# Side-chain swaps in a nanobody against a rhodanese domain protein

The target is a rhodanese domain protein from *Lachnoclostridium phytofermentans*.

Target sequence: MYFEGVRLDEISRYIDRKDAIIVDLRKKEDYDKGHIPNAVSVPYTSSEELAEKVRYFKVIILYCYRGNLSMLAARDLSGIQGKVYHICGGIHAYPYRLER

Starting nanobody, numbered sequentially along the chain: QVQLQESGGGLVEAGGSLRLSCLGSGLTSSLFMMGWFRQAPGKEREFVASIRLPGGFTNYADSVKGRFTISRDNAKNTVYLQMSSLKPEDTAVYYCAGLTGSGDYVWGQGTQVTVSS

Predicted complex (target, then binder):
């Protein structure tokens, strides 16, 4: 069971990984305005609901607006075997083109 | 909404092959990923293979690597699982699944695969 922060320059290694899921924990409406490529929209409600959506992935990358929520969500995520990361600085620190 | 329908299951001898099909209908453009899961009696459902619809990237469980191949026919809205070198431990109900951009899973009804020794 692993948890750690991912720096922005490390994110590119995971964006196209076949066994990874990138999870946007922000509100759906903010996701629709722009999100990290290949991210799915799962507004955060509970660690149990999040676990059900990600448990089949070997790498789980969580992000929110600035990183605080995704860090706490990553810490609290349990009952899964995948490696859990969060994006330090959240989407605010992401400098590349977002997907709509 | 999306509906998924599996076909191609059956009884096969160990070492044999089967091809499973998953036909998608409805709003299949909403899917981020499609794949196959399986559930043996008394066990939890486990991942088998997936194909990411953007980019076509595939992923496999370690237990099936080199024996199973997932592929997609975009024109027919169909995902296939070619199973080769089948073993008795592959016996399970195989479910087609889709993962939406909202992280929701859509499941088919399942198709039985039985591998006899």
């Amino acid at each position: 069971m692993y948890f750690e922060g991912v720096r922005l320059d490390e994110i590119s290694r995971y964006i196209d990984r076949k066994d990874a899921i990138i999870v946007d924990l922000r509100k759906k409406e903010d996701y629709d305005k722009g999100h990290i490529p290949n991210a799915v929209s799962v507004p955060y409600t509970s660690s149990e609901e999040l676990a059900e959506k990600v448990r089949y992935f070997k790498v789980i990358i969580l992000y929110c607006y600035r990183g605080n929520l995704s860090m706490l969500a990553a810490r609290d995520l349990s009952g899964i075997q995948g490696k859990v990361y969060h994006i330090c600085g959240g989407i605010h620190a992401y400098p590349y083109r977002l997907e709509r | 909404q999306v509906q998924l329908q599996e076909s191609g299951g059956g009884l096969v001898e160990a070492g044999g092959s089967l091809r499973l099909s998953c036909l998608g209908s409805g709003l299949t453009s909403s899917l981020f990923m499609m794949g196959w899961f399986r559930q043996a009696p008394g066990k939890e459902r486990e991942f088998v293979a997936s194909i990411r619809l953007p980019g076509g990237f595939t992923n496999y469980a370690d237990s099936v690597k080199g024996r199973f191949t997932i592929s997609r026919d975009n024109a027919k809205n169909t995902v296939y699982l070619q199973m080769s070198s089948l073993k008795p431990e592959d016996t399970a109900v195989y479910y087609c699944a889709g993962l939406t951009g909202s992280g929701d899973y859509v499941w088919g009804q399942g198709t039985q695969v039985t591998v006899s020794s």

All structures and changes in binding described here come from computation, not experiment.

## Arg52Gly + Leu99Phe + Gly101Ala + Tyr105Gly

Q: The binder's Arg52 (CDR2) hydrogen-bonds to the target's Arg17 backbone. In CDR3, Leu99 touches target Phe57, Gly101 pairs backbones with target Ser41, and Tyr105 rests on target Lys53 and Tyr56. How does this mutant compare with its parent, the starting design?

A: It is strongly disfavored by the calculation and is dropped. No reliable pose emerges. The two new glycines may strip away too much contact surface.

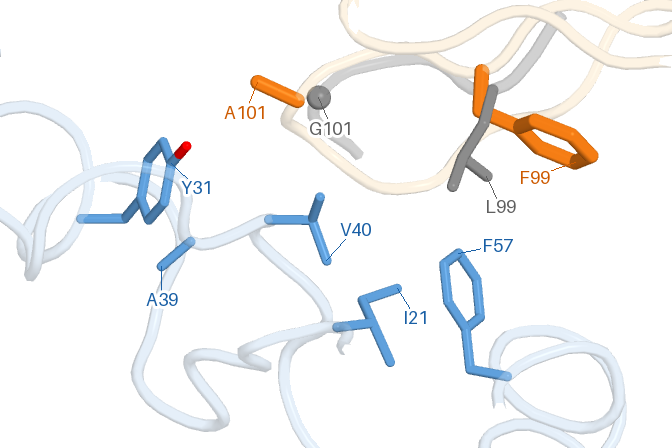
Gly101Ala and Leu99Phe laid onto the parent's pose near target Ile21, Val40 and Phe57, with old side chains gray, new ones orange and target residues blue. Here and below, any dashes link polar atoms that lie close in one sampled model; only those that persist from model to model count as bonds in the text.

## Phe57Trp + Asn59Leu + Ser102Phe + Gly103Tyr

Q: The binder's Phe57 lies against target Lys18, which Asn59 grazes. Ser102 makes a backbone hydrogen bond to target Lys53, and Gly103 skims target Val40 to Val42. What do bulkier residues do here?

A: They are predicted to weaken binding greatly, so the parent stays. The mutant cannot be placed with confidence, perhaps because two adjacent rings crowd CDR3.

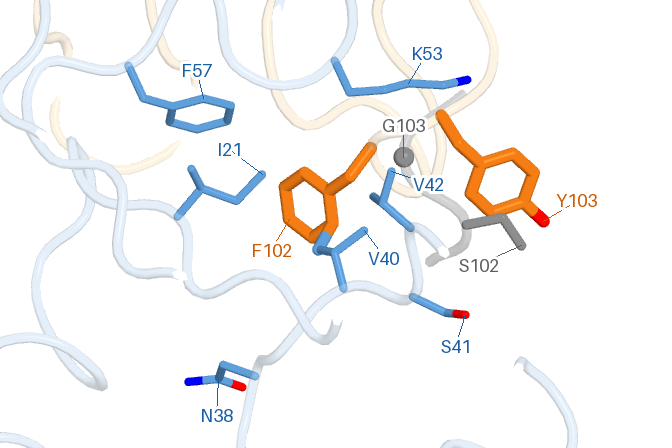
Gly103Tyr and Ser102Phe beside target Val40, Ser41, Val42 and Lys53.

## Thr58Ala + Leu99Val + Ser102Tyr + Tyr105Arg

Q: The binder's Thr58 only brushes target Lys18, while Leu99, Ser102 and Tyr105 meet target Lys53, Tyr56 and Phe57 between them. What follows from swapping all four?

A: The set is predicted to destabilize the complex severely and is discarded. Its pose is uncertain. Possibly Val99 is too short, or Arg105 repels the target's Lys53.

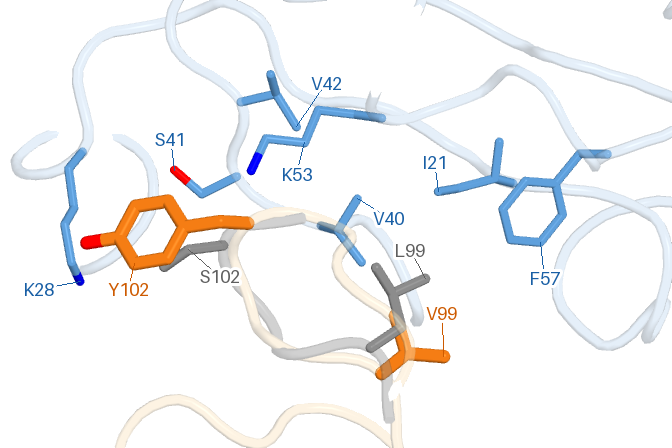
Ser102Tyr and Leu99Val with target Ile21, Val40, Lys53 and Phe57.

## Arg52Tyr

Q: The binder's Arg52 reaches the backbone of target Arg17. How does tyrosine fare in its place?

A: The calculation disfavors it, and the parent stands. No dependable pose results. In this parent, the ring apparently cannot make up for arginine's hydrogen bond.

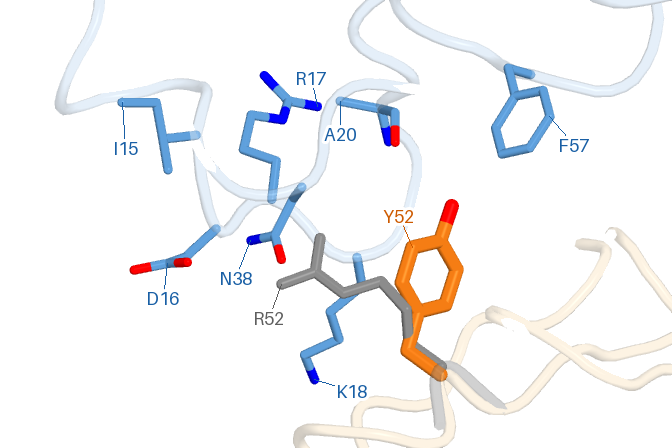
Arg52Tyr laid onto the parent's pose near target Arg17, Lys18 and Ala20.

## Phe32Leu + Asp104Leu

Q: The binder's Phe32 (CDR1) leans on target Asn38, and Asp104 forms a salt bridge with target Lys53. What happens with leucine at both?

A: Predicted binding weakens sharply, and neither swap is kept. The binding geometry is unresolved. Leucine cannot pair with lysine's charge, though losing the ring at 32 may also matter.

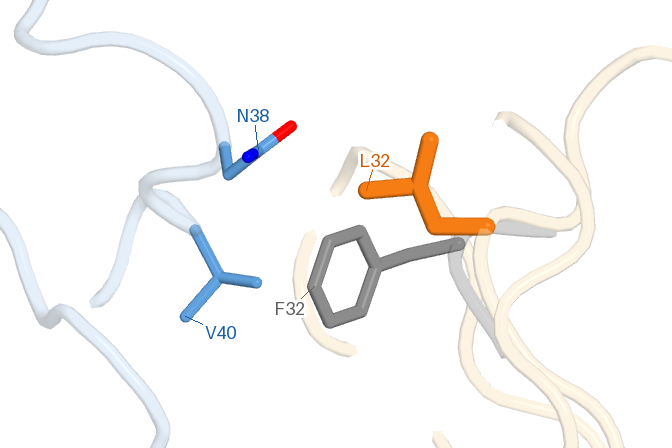
Phe32Leu laid onto the parent's pose beside target Asn38 and Val40.

## Gly101Arg

Q: The binder's Gly101 hydrogen-bonds to target Ser41, backbone to backbone. What does adding a long, charged side chain do?

A: It is predicted to strengthen binding, and this mutant becomes the parent. The Ser41 bond persists, while binder Arg52 loses its bond to target Arg17. These contacts do not explain the gain, but position 101 evidently has room for a side chain.

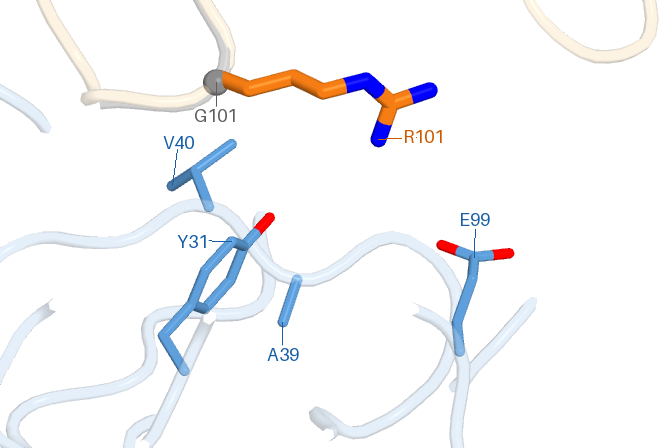
Gly101Arg near target Tyr31, Ala39, Val40 and Glu99.

## Phe57Ile + Leu99Phe

Q: The binder's Phe57 contacts target Lys18, and its Leu99 contacts target Phe57. What comes of removing one ring and adding another?

A: The pair is predicted to stabilize the complex and joins Arg101 in the new parent. Ile57 touches target Asp16 and Lys18, Phe99 reaches target Ile21 as well as Phe57, and binder Arg52 regains its bond to Arg17. Fuller coverage of a hydrophobic patch is a plausible cause, although neither swap is tested alone.

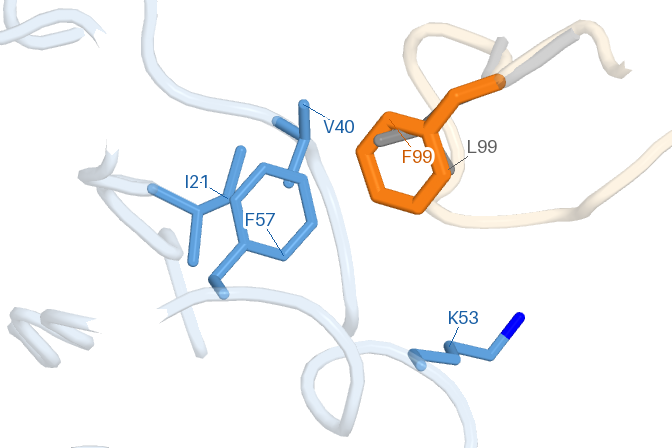
Leu99Phe among target Ile21, Val40, Lys53 and Phe57.

## Phe32Arg + Gly103Val + Asp104Glu + Tyr105Leu

Q: The binder's Phe32 now covers target Asn38 and Val40. Gly103, Asp104 and Tyr105 gather around target Lys53. How do these four swaps fare?

A: They are heavily disfavored by the calculation and are left behind. No trustworthy pose is found. Removing two aromatic rings may cost too much packing.

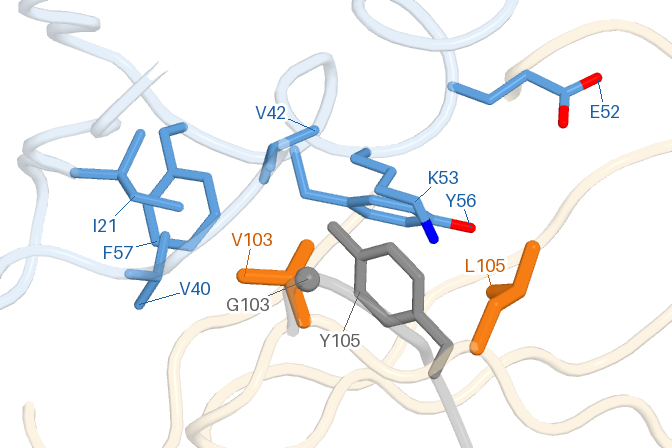
Gly103Val and Tyr105Leu near target Val42, Lys53, Tyr56 and Phe57.

## Asn59Leu + Asp104Asn

Q: The binder's Asn59 sits against target Lys18, and Asp104 pairs with target Lys53. What is the effect of making one nonpolar and the other neutral?

A: A large weakening of binding is predicted, so the parent is retained. Leu59 shifts to target Asp19, and Asn104 holds Lys53 by a hydrogen bond only. Binder Phe99 gains contacts, yet these seem not to offset the lost salt bridge or the change at 59.

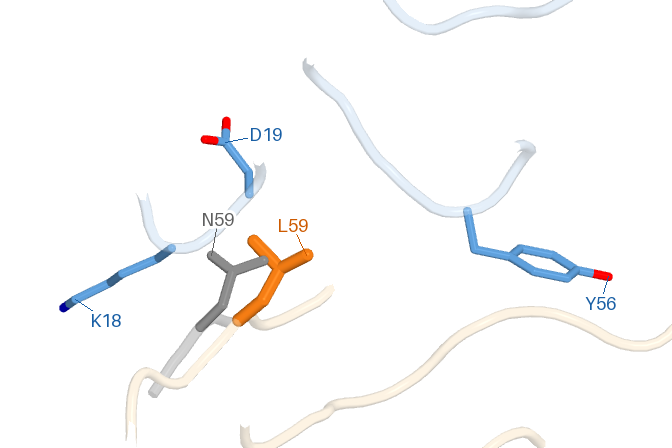
Asn59Leu beside target Lys18, Asp19 and Tyr56.

## Arg52Gln + Ser102Gly + Gly103Ser + Asp104Glu

Q: The binder's Arg52 now bonds to the backbones of target Ile15 and Arg17. Ser102 and Asp104 hold target Lys53, which Gly103 grazes. What does this rearrangement yield?

A: The calculation strongly disfavors it, and it goes no further. Gln52 moves onto target Phe57, and Ser103 bonds to target Ser41 and Lys53, but Glu104 hardly meets Lys53. Binder Phe99 also leaves target Ile21. Keeping the negative charge thus does not guarantee the salt bridge, whose loss may contribute.

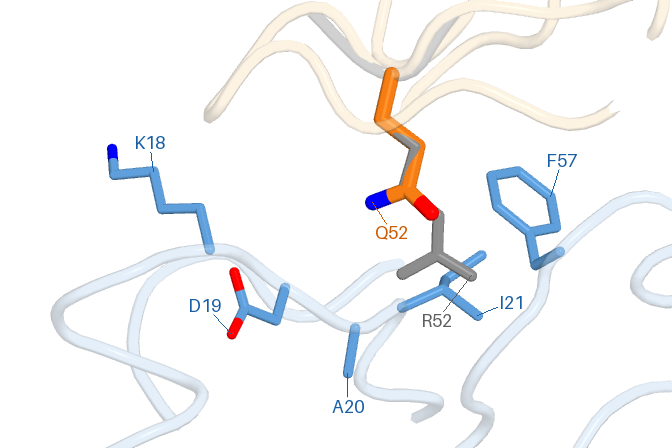
Arg52Gln near target Asp19, Ala20 and Phe57, with the old binder laid onto the new pose.

## Phe32Lys + Tyr105His

Q: The binder's Phe32 lies on target Asn38 and Val40, and Tyr105 on target Lys53 and Tyr56. How do lysine and histidine compare?

A: Together they are predicted to destabilize the complex greatly, leaving the parent unchanged. The model settles on no clear pose. Both residues probably offer too little hydrophobic surface.

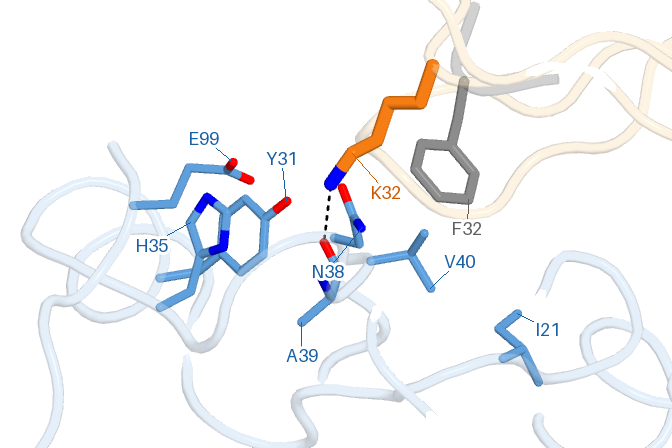
Phe32Lys near target Ile21, Asn38 and Val40.

## Thr100Ile

Q: The binder's Thr100, in CDR3, makes only glancing contact with target Val40. What does isoleucine change?

A: This single swap is predicted to weaken binding substantially and is set aside. Ile100 adds no contact, while binder Phe32 loses target Asn38 and Arg52 loses target Ile15. Threonine may help shape the loops, an indirect role that its own contacts would not reveal.

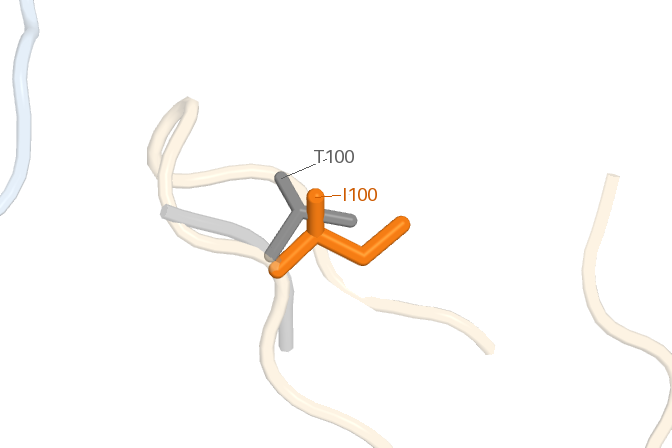
Thr100Ile, with no target residue close enough to be drawn.

## Gly103Arg

Q: The binder's Gly103 passes lightly over target Val40, Val42 and Lys53. What happens when it becomes arginine?

A: Arginine is strongly disfavored by the calculation, so glycine remains. The mutant has no convincing pose. A long, positive side chain probably fits poorly in the narrow space beside Lys53.

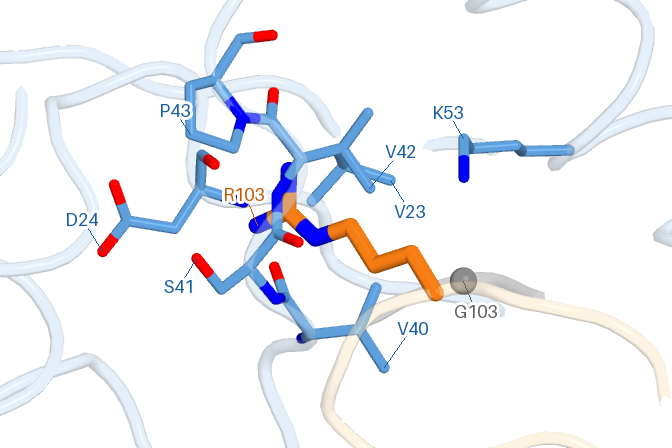
Gly103Arg laid onto the parent's pose near target Val40, Ser41, Val42 and Lys53.

## Arg52Asn + Phe99Tyr + Thr100Asn + Gly103Leu

Q: The binder's Arg52 bonds to target Ile15 and Arg17, and Phe99 spans target Ile21 and Phe57. Thr100 and Gly103 both skim target Val40. Where do these swaps lead?

A: They are predicted to destabilize the complex and are not adopted. Leu103 nestles against target Val40, Val42, Lys53 and Phe57, and binder Arg101 gains a salt bridge to target Glu99. However, Asn52 and Asn100 make no lasting contact, Tyr99 gives up Ile21, and binder Met33 leaves target Phe57. The losses apparently outweigh the gains.

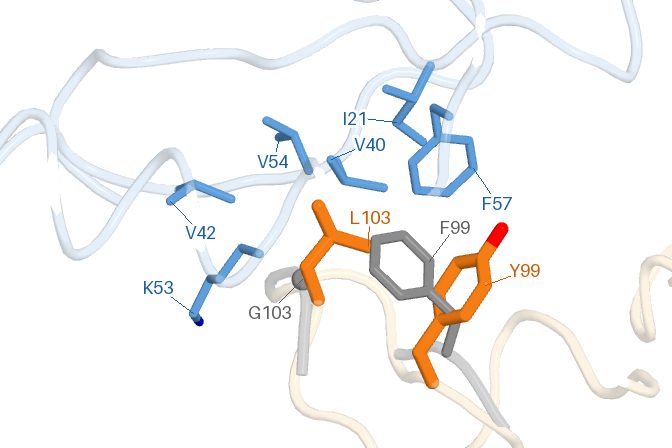
Gly103Leu and Phe99Tyr with target Ile21, Val40, Val42, Lys53 and Phe57.

## Arg52Lys + Ile57Leu + Arg101Glu + Gly103Lys

Q: The binder's Arg52 and Ile57 engage the target from Ile15 to Lys18. Arg101 pairs backbones with target Ser41, and Gly103 lies beside target Lys53. How does this combination fare?

A: Binding is predicted to be much weaker, and the parent holds. The pose is indeterminate. Lys103 may fit as poorly as arginine does, but the other swaps could contribute.

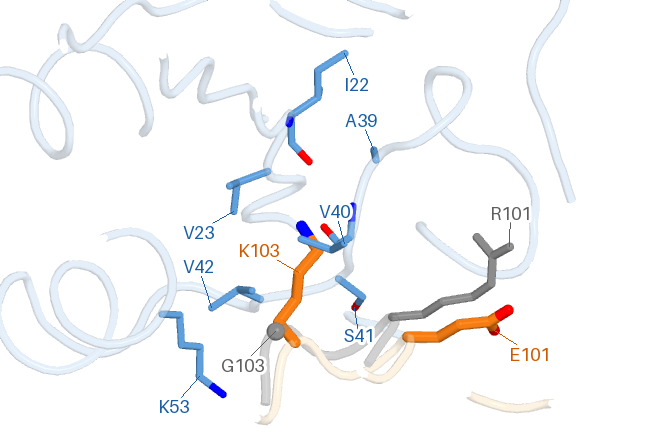
Gly103Lys and Arg101Glu laid onto the parent's pose near target Val40, Ser41 and Lys53.

## Asn59Gln

Q: The binder's Asn59, in CDR2, rests against target Lys18. What does one extra methylene group do?

A: The swap is disfavored by the calculation, so asparagine stays. Gln59 leaves Lys18 and merely brushes target Asp19 and Lys58, while a backbone bond to target Lys53 passes from binder Ser102 to Gly103. The shorter amide seems to fit better.

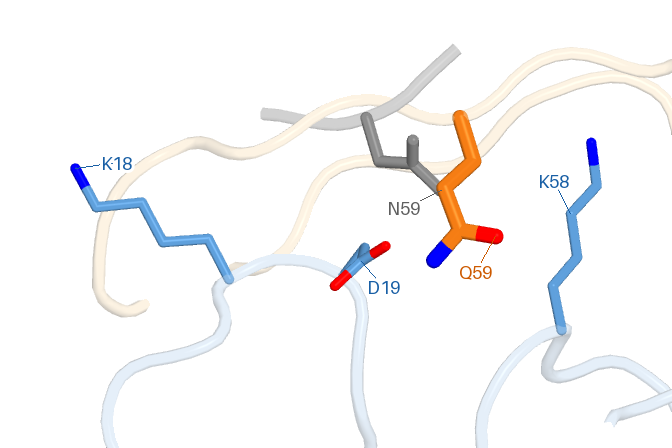
Asn59Gln beside target Lys18, Asp19 and Lys58.

## Arg52Tyr + Ile57Phe + Arg101Tyr + Tyr105Trp

Q: The binder's Arg52 bonds to target Ile15 and Arg17, and Ile57 touches target Asp16 and Lys18. Arg101 pairs with target Ser41, while Tyr105 meets target Lys53 and Tyr56. What do four aromatic replacements do?

A: They are predicted to strengthen binding greatly, and all are kept. Tyr52 covers target Asp19, Ala20 and Phe57, and the binder's restored Phe57 lies on target Lys18 and Asp19. Tyr101 adds packing against target Asn38 and Val40, and Trp105 spans target Tyr56 and Phe57. Both keep their hydrogen bonds to the target's backbone.

Broader burial of nonpolar surface is the likely reason, though no single swap can take the credit. Arg52Tyr alone is disfavored in the starting design, so its value may depend on its neighbors.

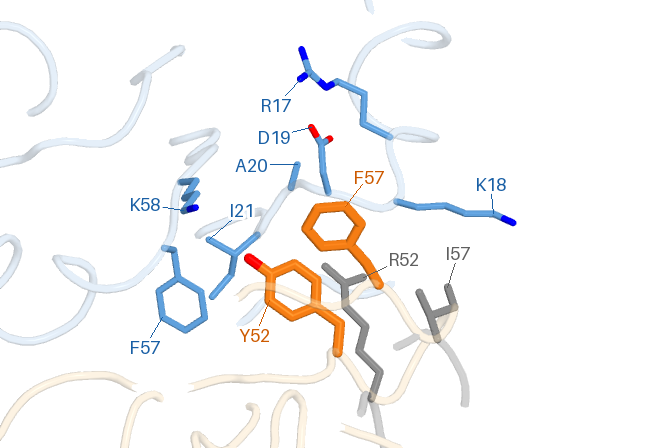
Arg52Tyr and Ile57Phe with target Lys18, Asp19, Ala20 and Phe57.

## What the target wants from a binder

The best design carries Arg52Tyr + Leu99Phe + Gly101Tyr + Tyr105Trp relative to the start. It has a confidently modelled interface and is predicted to bind far more strongly.

Final sequence: QVQLQESGGGLVEAGGSLRLSCLGSGLTSSLFMMGWFRQAPGKEREFVASIYLPGGFTNYADSVKGRFTISRDNAKNTVYLQMSSLKPEDTAVYYCAGFTYSGDWVWGQGTQVTVSS

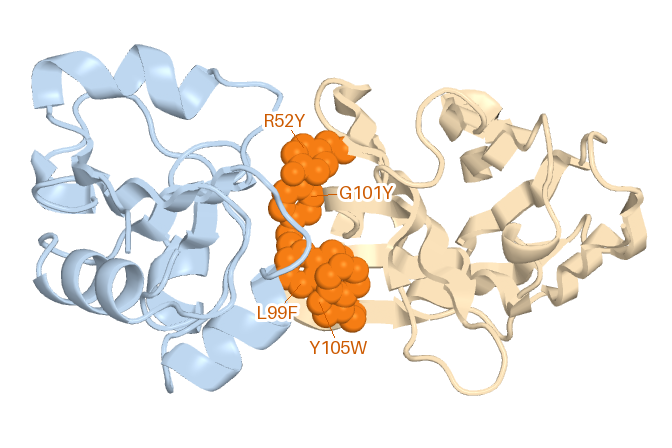
The final complex, with the target pale blue, the binder pale orange and side chains that differ from the start as orange spheres.

The predictions favor aromatic coverage of the target's Ile21, Val40, Tyr56 and Phe57. The binder's Phe32, Met33, Tyr52, Phe99 and Trp105 converge on target Phe57, while framework Phe37 and Phe47 join Trp105 on target Tyr56. At the edges, binder Phe57 covers target Lys18 and Asp19, and Tyr101 covers target Asn38 and Val40.

They also favor keeping the polar anchors: backbone pairing from binder positions 101 and 103 to target Ser41, and the salt bridge from binder Asp104 to target Lys53.

In the binder, the predictions argue against Ile100, Gln59 and Arg103, each disfavored on its own, so threonine, asparagine and glycine are the safer choices there. Every mutant that replaces Phe32, Ser102 or Asp104, or shrinks the ring at 105 or removes it, is also disfavored, though always alongside other swaps.